Fitting a nanobody to a LuxR-type regulator

This site on a LuxR C-terminal-related transcriptional regulator from Desulfovibrionaceae poses a problem of mixed chemistry. Its helices expose greasy side chains that favor burial, right beside charged and polar groups that need partners if they are to give up water.

The target sequence is: MRVIASELATNISELTLTSRGKEVFELALEGKTISEISKLLCISFSGVLRHREKMLEENACHSMNELIAKYYGLFSSSSETTHCTGN

The starting nanobody, our first reference, is: QVQLVESGGGLVQAGGSLRLSCAASGRTDSINLMGWFRQAPGKEREFVAVVEWSDGITDYAHSVKGRFTISRDNAKNTVYLQMNSLKPEDTAVYYCAVDQKDYGGYAQLYWGQGTQVTVSS

Co-folded model of the target and the binder:
């Protein structure tokens, strides 16, 4: 499922992210690797890794999968609920 | 699920050298990069070095640059950390890490159990 850019921007603000952290998270949602993010944002591998660690800590998550699931959970809670939300 | 096995830690005198190894097994088909972090008692885990799996590009923490060298053997799914000119402040548990895509297509870090490095003065 592809999230459109306007929905992404609206829902990402409900996560605790720095300005640079938002950019890293958006690229991670596109499936970009640490190397690709490093090149696109002109920051070191260690810089990308630090942003990922900080966003996990600030949102009480242990992995990028958990953070992404929390983000998509925000979509589920904000959308029509005529069907049960499932895994 | 990927499994990481570190080896090569130990006790060494200041100025000495150690070589750490970390072999990845299990799910290894989507490795993006591998590397090393370390955690000293009472401190946060810190970045040490990484190598990009496909092209071999490396990155190092400033505190280890010029003293540590990371290398890879793609055929063995193994990363190495050659640590030279060791200092007491290098004392820490060293963790191997791999960044790889999970089944959902998102990259995340997976961690080894760590190997102790102790540098005595």
């Amino acid at each position: 499922m592809r999230v459109i850019a306007s929905e992404l921007a609206t829902n990402i603000s409900e996560l605790t992210l720095t300005s640079r952290g938002k950019e890293v998270f958006e690229l991670a949602l596109e499936g970009k690797t640490i190397s690709e993010i490093s090149k696109l944002l002109c920051i070191s591998f260690s810089g990308v890794l630090r942003h990922r660690e900080k966003m996990l800590e600030e949102n009480a998550c242990h992995s990028m999968n958990e953070l992404i699931a929390k983000y998509y959970g925000l979509f589920s809670s904000s959308s029509e609920t005529t069907h049960c939300t499932g895994n | 699920q990927v499994q990481l096995v570190e080896s090569g830690g130990g006790l060494v005198q200041a100025g000495g050298s150690l070589r750490l190894s970390c072999a990845a097994s299990g799910r290894t088909d989507s490795i993006n990069l591998m590397g090393w972090f370390r955690q000293a008692p009472g401190k946060e885990r810190e970045f040490v070095a990484v190598v990009e799996w496909s092209d071999g590009i490396t990155d190092y923490a400033h505190s280890v640059k010029g003293r540590f060298t990371i290398s890879r053997d793609n055929a063995k799914n193994t990363v190495y950390l050659q640590m030279n000119s060791l200092k007491p402040e290098d004392t820490a548990v060293y963790y191997c890490a791999v960044d790889q895509k999970d089944y959902g297509g998102y990259a995340q870090l997976y961690w080894g159990q760590g190997t102790q490095v102790t540098v005595s003065s």

Numbering runs sequentially along each chain, without an antibody scheme. All structures and binding effects here are computed, and none is measured. Each mutant is built on the reference, the best design so far, and compared with it.

D99E+A107L, both in CDR3, is predicted to impair binding severely. In the reference, D99 rests on target I34 and forms a salt bridge with target R52, which also hydrogen-bonds to the A107 backbone. The mutant has no reliable modelled placement, and the effects of the two longer side chains cannot be separated.

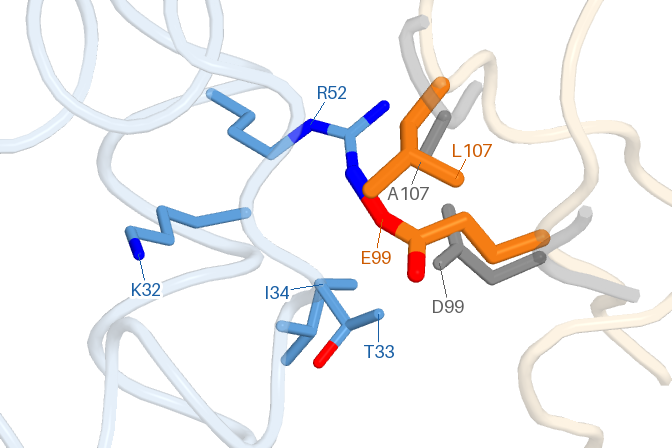
D99E and A107L near target T33, I34 and R52, with old side chains gray, new ones orange and target residues blue. Throughout, dashed lines are the polar contacts of just the one model drawn; the discussion ignores those that don't recur across predictions.

D99M+Y106S, also in CDR3, brings a large predicted loss in complex formation. Methionine cannot form the salt bridge to target R52, and serine lacks the ring that Y106 lays against target L29 and I68. Either could explain why no convincing complex emerges.

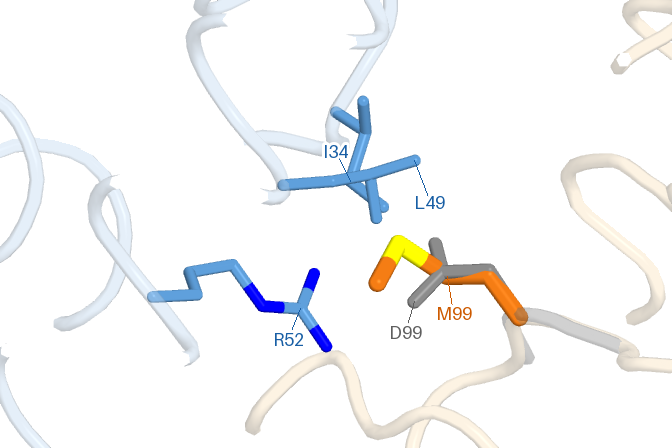
D99M, laid onto the reference pose, near target I34, L49 and R52.

With L109Y in CDR3, computed binding deteriorates sharply. L109 sits against target L49, whereas the tyrosine mutant finds no dependable position. This lone mutation suggests that the spot suits a compact aliphatic group better than a broad ring with a hydroxyl.

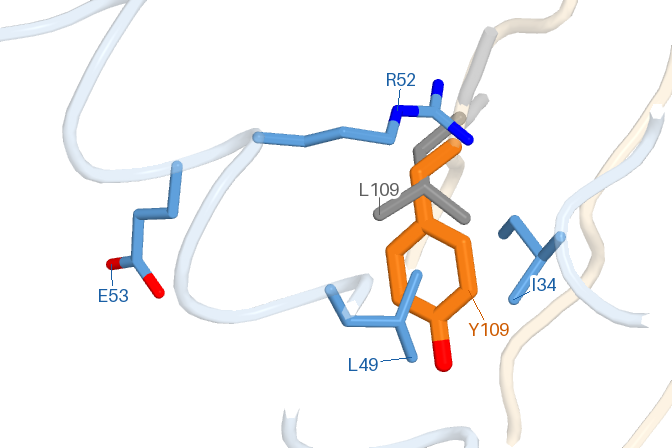
L109Y beside target L49, R52 and E53.

I57L in CDR2 leaves predicted binding about where it was. Both isomers lean on target F45, so the position of the branch seems to matter little. The reference keeps I57.

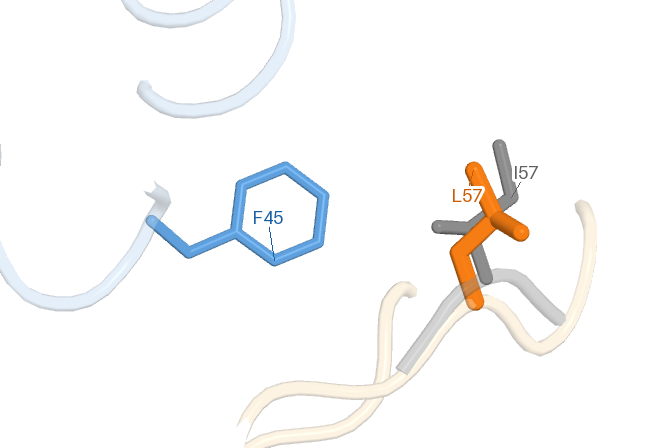
I57L beside target F45.

For I57T+A107F, the predicted consequence is a gain. The smaller, more polar T57 still touches target F45. F107 trades alanine's backbone hydrogen bond to target R52 for packing against target K32 and T33. Binder F47 loses target L49, and binder K101 and Q108 lose hydrogen bonds to the target backbone. The new packing may outweigh these losses, though neither mutation is tested alone. Both enter the reference.

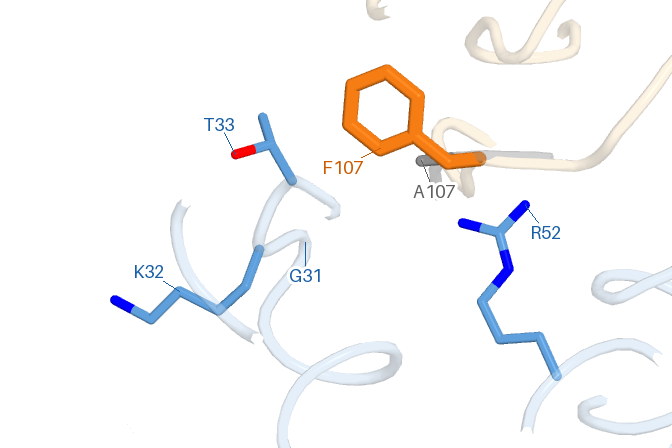
A107F among target G31, K32, T33 and R52.

With F107L+L109Y, modelled binding falls far below the reference. The mutations remove the ring lying on target K32 and T33 and the leucine touching target L49 and E53, and no credible complex results. L109Y is damaging alone in the starting design, so it may suffice here.

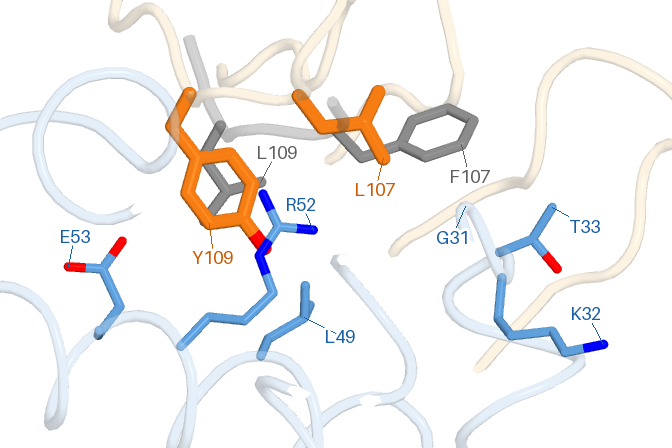
F107L and L109Y near target K32, T33, L49 and E53.

N32T+V50P is expected to weaken binding. In CDR1, threonine only grazes target T33, where asparagine packed. In CDR2, proline loses valine's steady contact with target F45. Binder D59 also loses its packing on that ring and its hydrogen bond to the target S46 backbone. Proline may distort the strand, although N32T could share the blame.

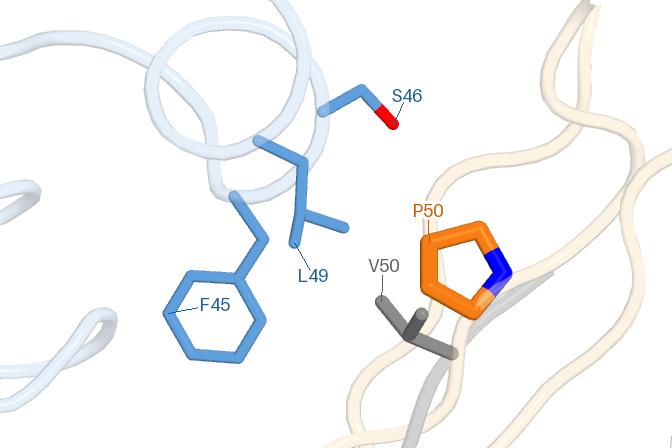
V50P near target F45, S46 and L49.

E52S+F107S yields a predicted gain. In CDR2, S52 gives up glutamate's contact with target S35 but stays on target F45, removing a charge from beside that ring. S107 merely brushes target K32, T33, I34, R52 and M64. Elsewhere, binder N32 gains a hydrogen bond to target S35, binder L33 reaches target F45, and framework F37 meets target L49. Smaller side chains may let the surfaces settle together. The pair joins the reference.

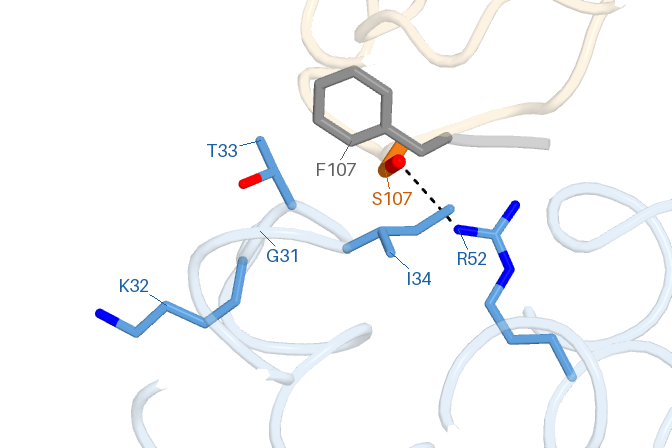
F107S near target K32, T33, I34 and R52.

With K101D+L109P in CDR3, predicted binding deteriorates badly. The reference has K101 hydrogen-bonded to the target G31 backbone and L109 on target L49. The mutant cannot be placed with confidence, perhaps because of the reversed charge, proline's constrained backbone, or both.

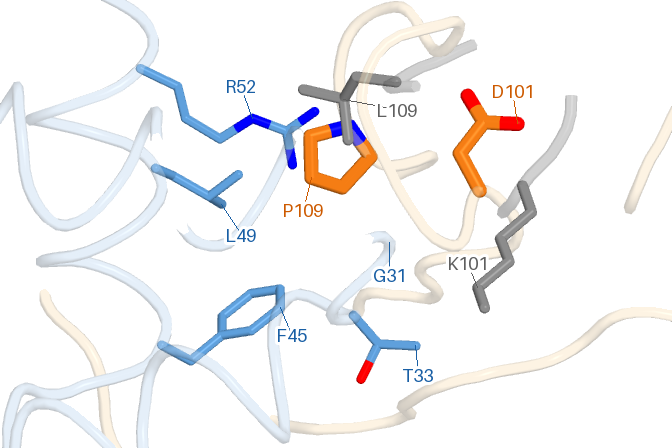
K101D and L109P near target G31, T33 and L49.

S52F+D102E is expected to impair binding greatly. Phenylalanine may crowd target F45, where serine fits, while the longer acid in CDR3 may misplace the hydrogen bond from D102 to target N65. With no trustworthy complex, both remain guesses.

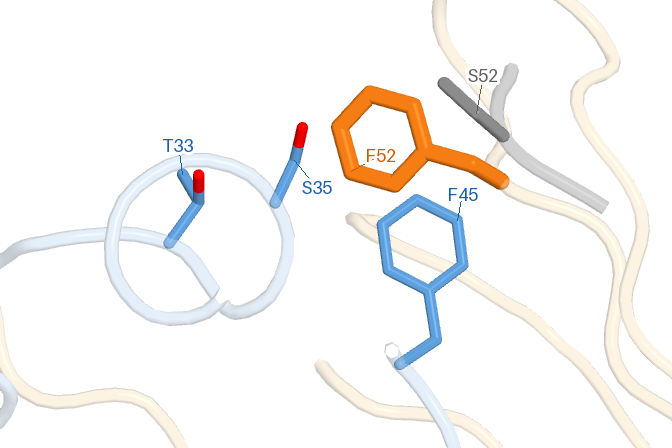
S52F near target T33, S35 and F45.

T57W+K101N brings a steep computed loss, again without a settled pose. Tryptophan is much larger than the residues tolerated at 57 beside target F45, and asparagine may be too short to reach the target G31 backbone as lysine does.

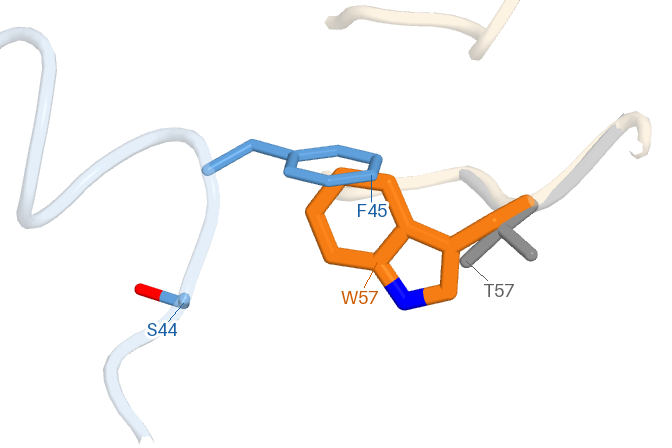
T57W, laid onto the reference pose, beside target S44 and F45.

With K101Y+S107A, predicted binding declines. Y101 keeps the hydrogen bond to the target G31 backbone and adds packing on target G31 and T33, while A107, like serine, only skims the surface. However, binder F37 leaves target L49, and binder D59 loses a hydrogen bond to the target F45 backbone. Extra local contact apparently does not repay losses elsewhere.

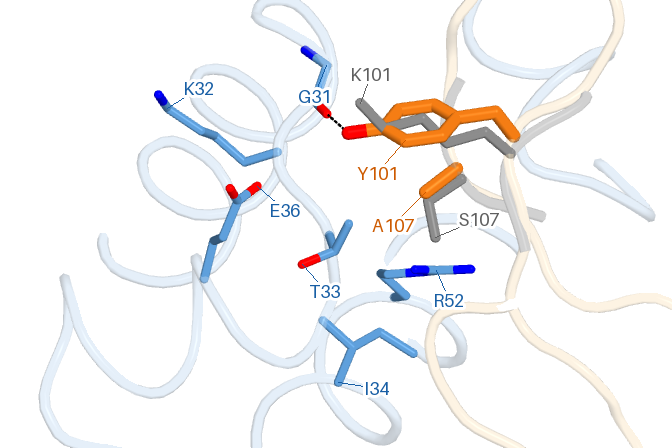
K101Y and S107A near target G31, K32, T33 and R52.

V50P+Y106I is predicted to weaken binding drastically. This time P50 still touches target F45, but I106 retains target I68 while losing L29, suggesting that tyrosine's ring is better at spanning the two. Binder N32 loses its hydrogen bond to target S35, and binder F47 leaves target L49. Relief of a like-charge approach between binder E44 and target E57 does not compensate.

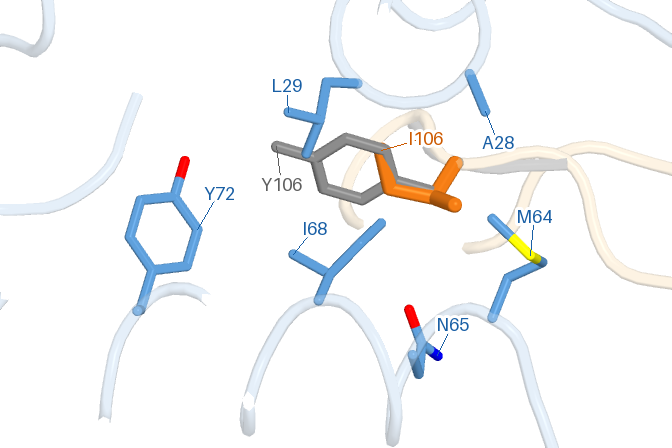
Y106I near target L29, I68 and Y72.

For L33G in CDR1, the computed consequence is a large loss. Leucine bridges target I34 and F45, and glycine holds neither. Binder S52 also leaves target F45, and binder N32 loses its hydrogen bond to target S35. New polar links, from binder D55 to target K39 and from the binder S107 backbone to target R52, do not rescue it. This single mutation suggests that L33 is a hydrophobic anchor.

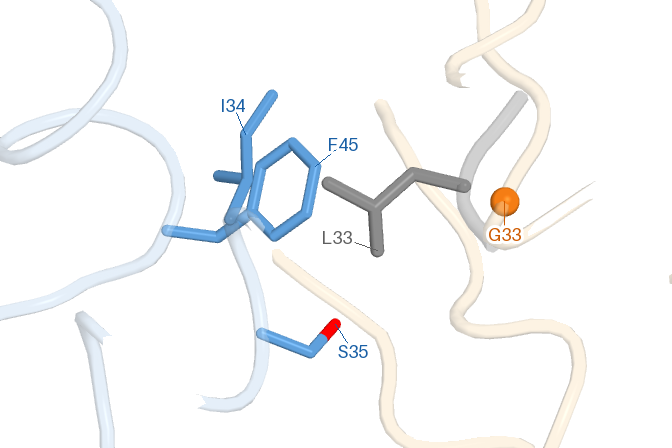
L33G near target I34, S35 and F45.

With L33K+G105L, modelled binding drops far below the reference, and no reliable pose remains. Lysine would bring a charge to the greasy surface of target I34 and F45. In CDR3, leucine adds bulk and restricts the backbone where glycine just grazed target G31. Either may be costly.

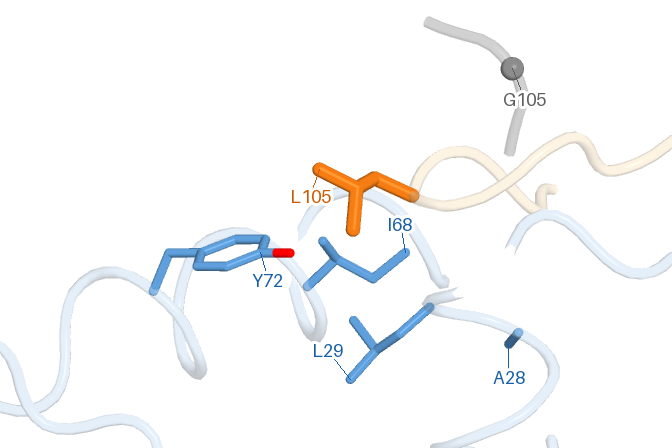
G105L, laid onto the reference pose, near target A28, L29, I68 and Y72.

S52W+D102Y is expected to impair binding severely. Large rings replace the serine on target F45 and the aspartate bonded to target N65, and the placement becomes uncertain. The result echoes S52F+D102E, but both mutants alter both positions, so crowding at 52 remains an inference.

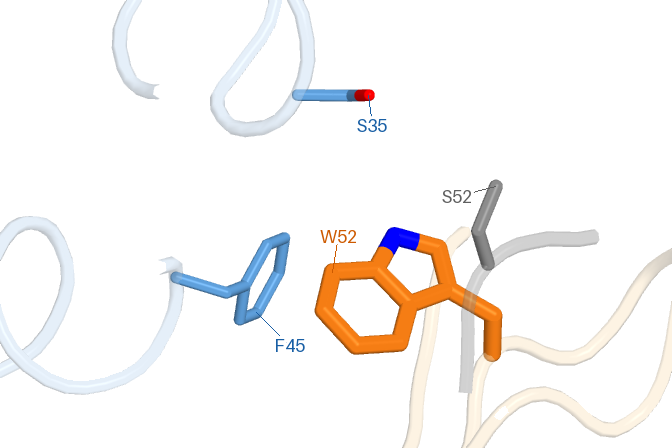
S52W beside target S35 and F45.

D99E on its own brings a predicted gain. The longer CDR3 acid gives up the salt bridge to target R52, keeps target I34, adds packing on target T33 and hydrogen-bonds to the I34 backbone. The binder S107 backbone now bonds to target R52, while binder N32 loses its bond to target S35. The extra methylene seems to bring a backbone partner within reach. The earlier loss with D99E+A107L may therefore reflect A107L or the different surrounding sequence. D99E is kept.

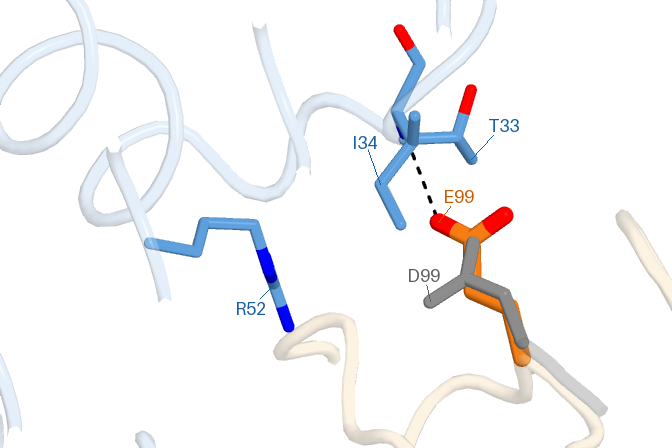
D99E near target T33, I34 and R52.

This mutant is the best overall. It carries E52S, I57T, D99E and A107S, has a confidently modelled interface, and is predicted to bind far better than the start.

Its sequence is: QVQLVESGGGLVQAGGSLRLSCAASGRTDSINLMGWFRQAPGKEREFVAVVSWSDGTTDYAHSVKGRFTISRDNAKNTVYLQMNSLKPEDTAVYYCAVEQKDYGGYSQLYWGQGTQVTVSS

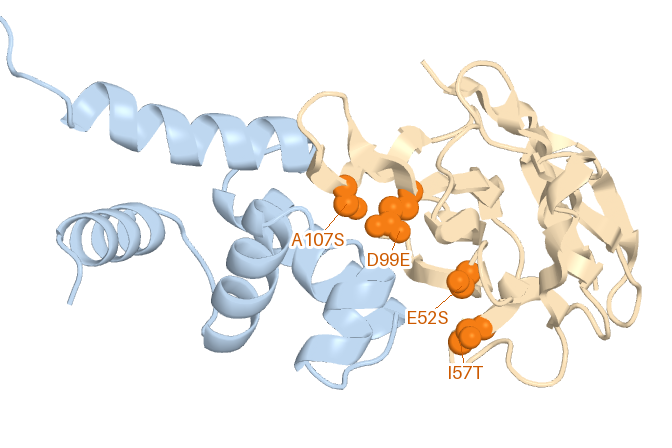
The final complex, with the target pale blue, the binder pale orange and side chains that differ from the start as orange spheres.

The predictions favor a binder that covers the target's exposed hydrophobic residues with modestly sized side chains. Target F45 is surrounded by binder L33, V50, S52, T57 and D59, with L33 also covering target I34. Target L49 is met by binder F37, F47 and L109, and target L29 and I68 by the ring of Y106. The clearest single-mutation evidence supports leucine at binder positions 33 and 109.

Around this core, the predictions favor polar groups of suitable reach. Binder E99 bonds to the target I34 backbone, S107 to target R52, D59 to target S46, K101 to the target G31 backbone, Y106 to target Y72, and Q108 to the backbone of target M64 and N65.

They disfavor glycine at binder position 33 and tyrosine at 109. Less certainly, because these mutations come in pairs, they also argue against proline at 50 or 109, large rings at 52 or 57, a charge at 33, and giving up the ring at 106.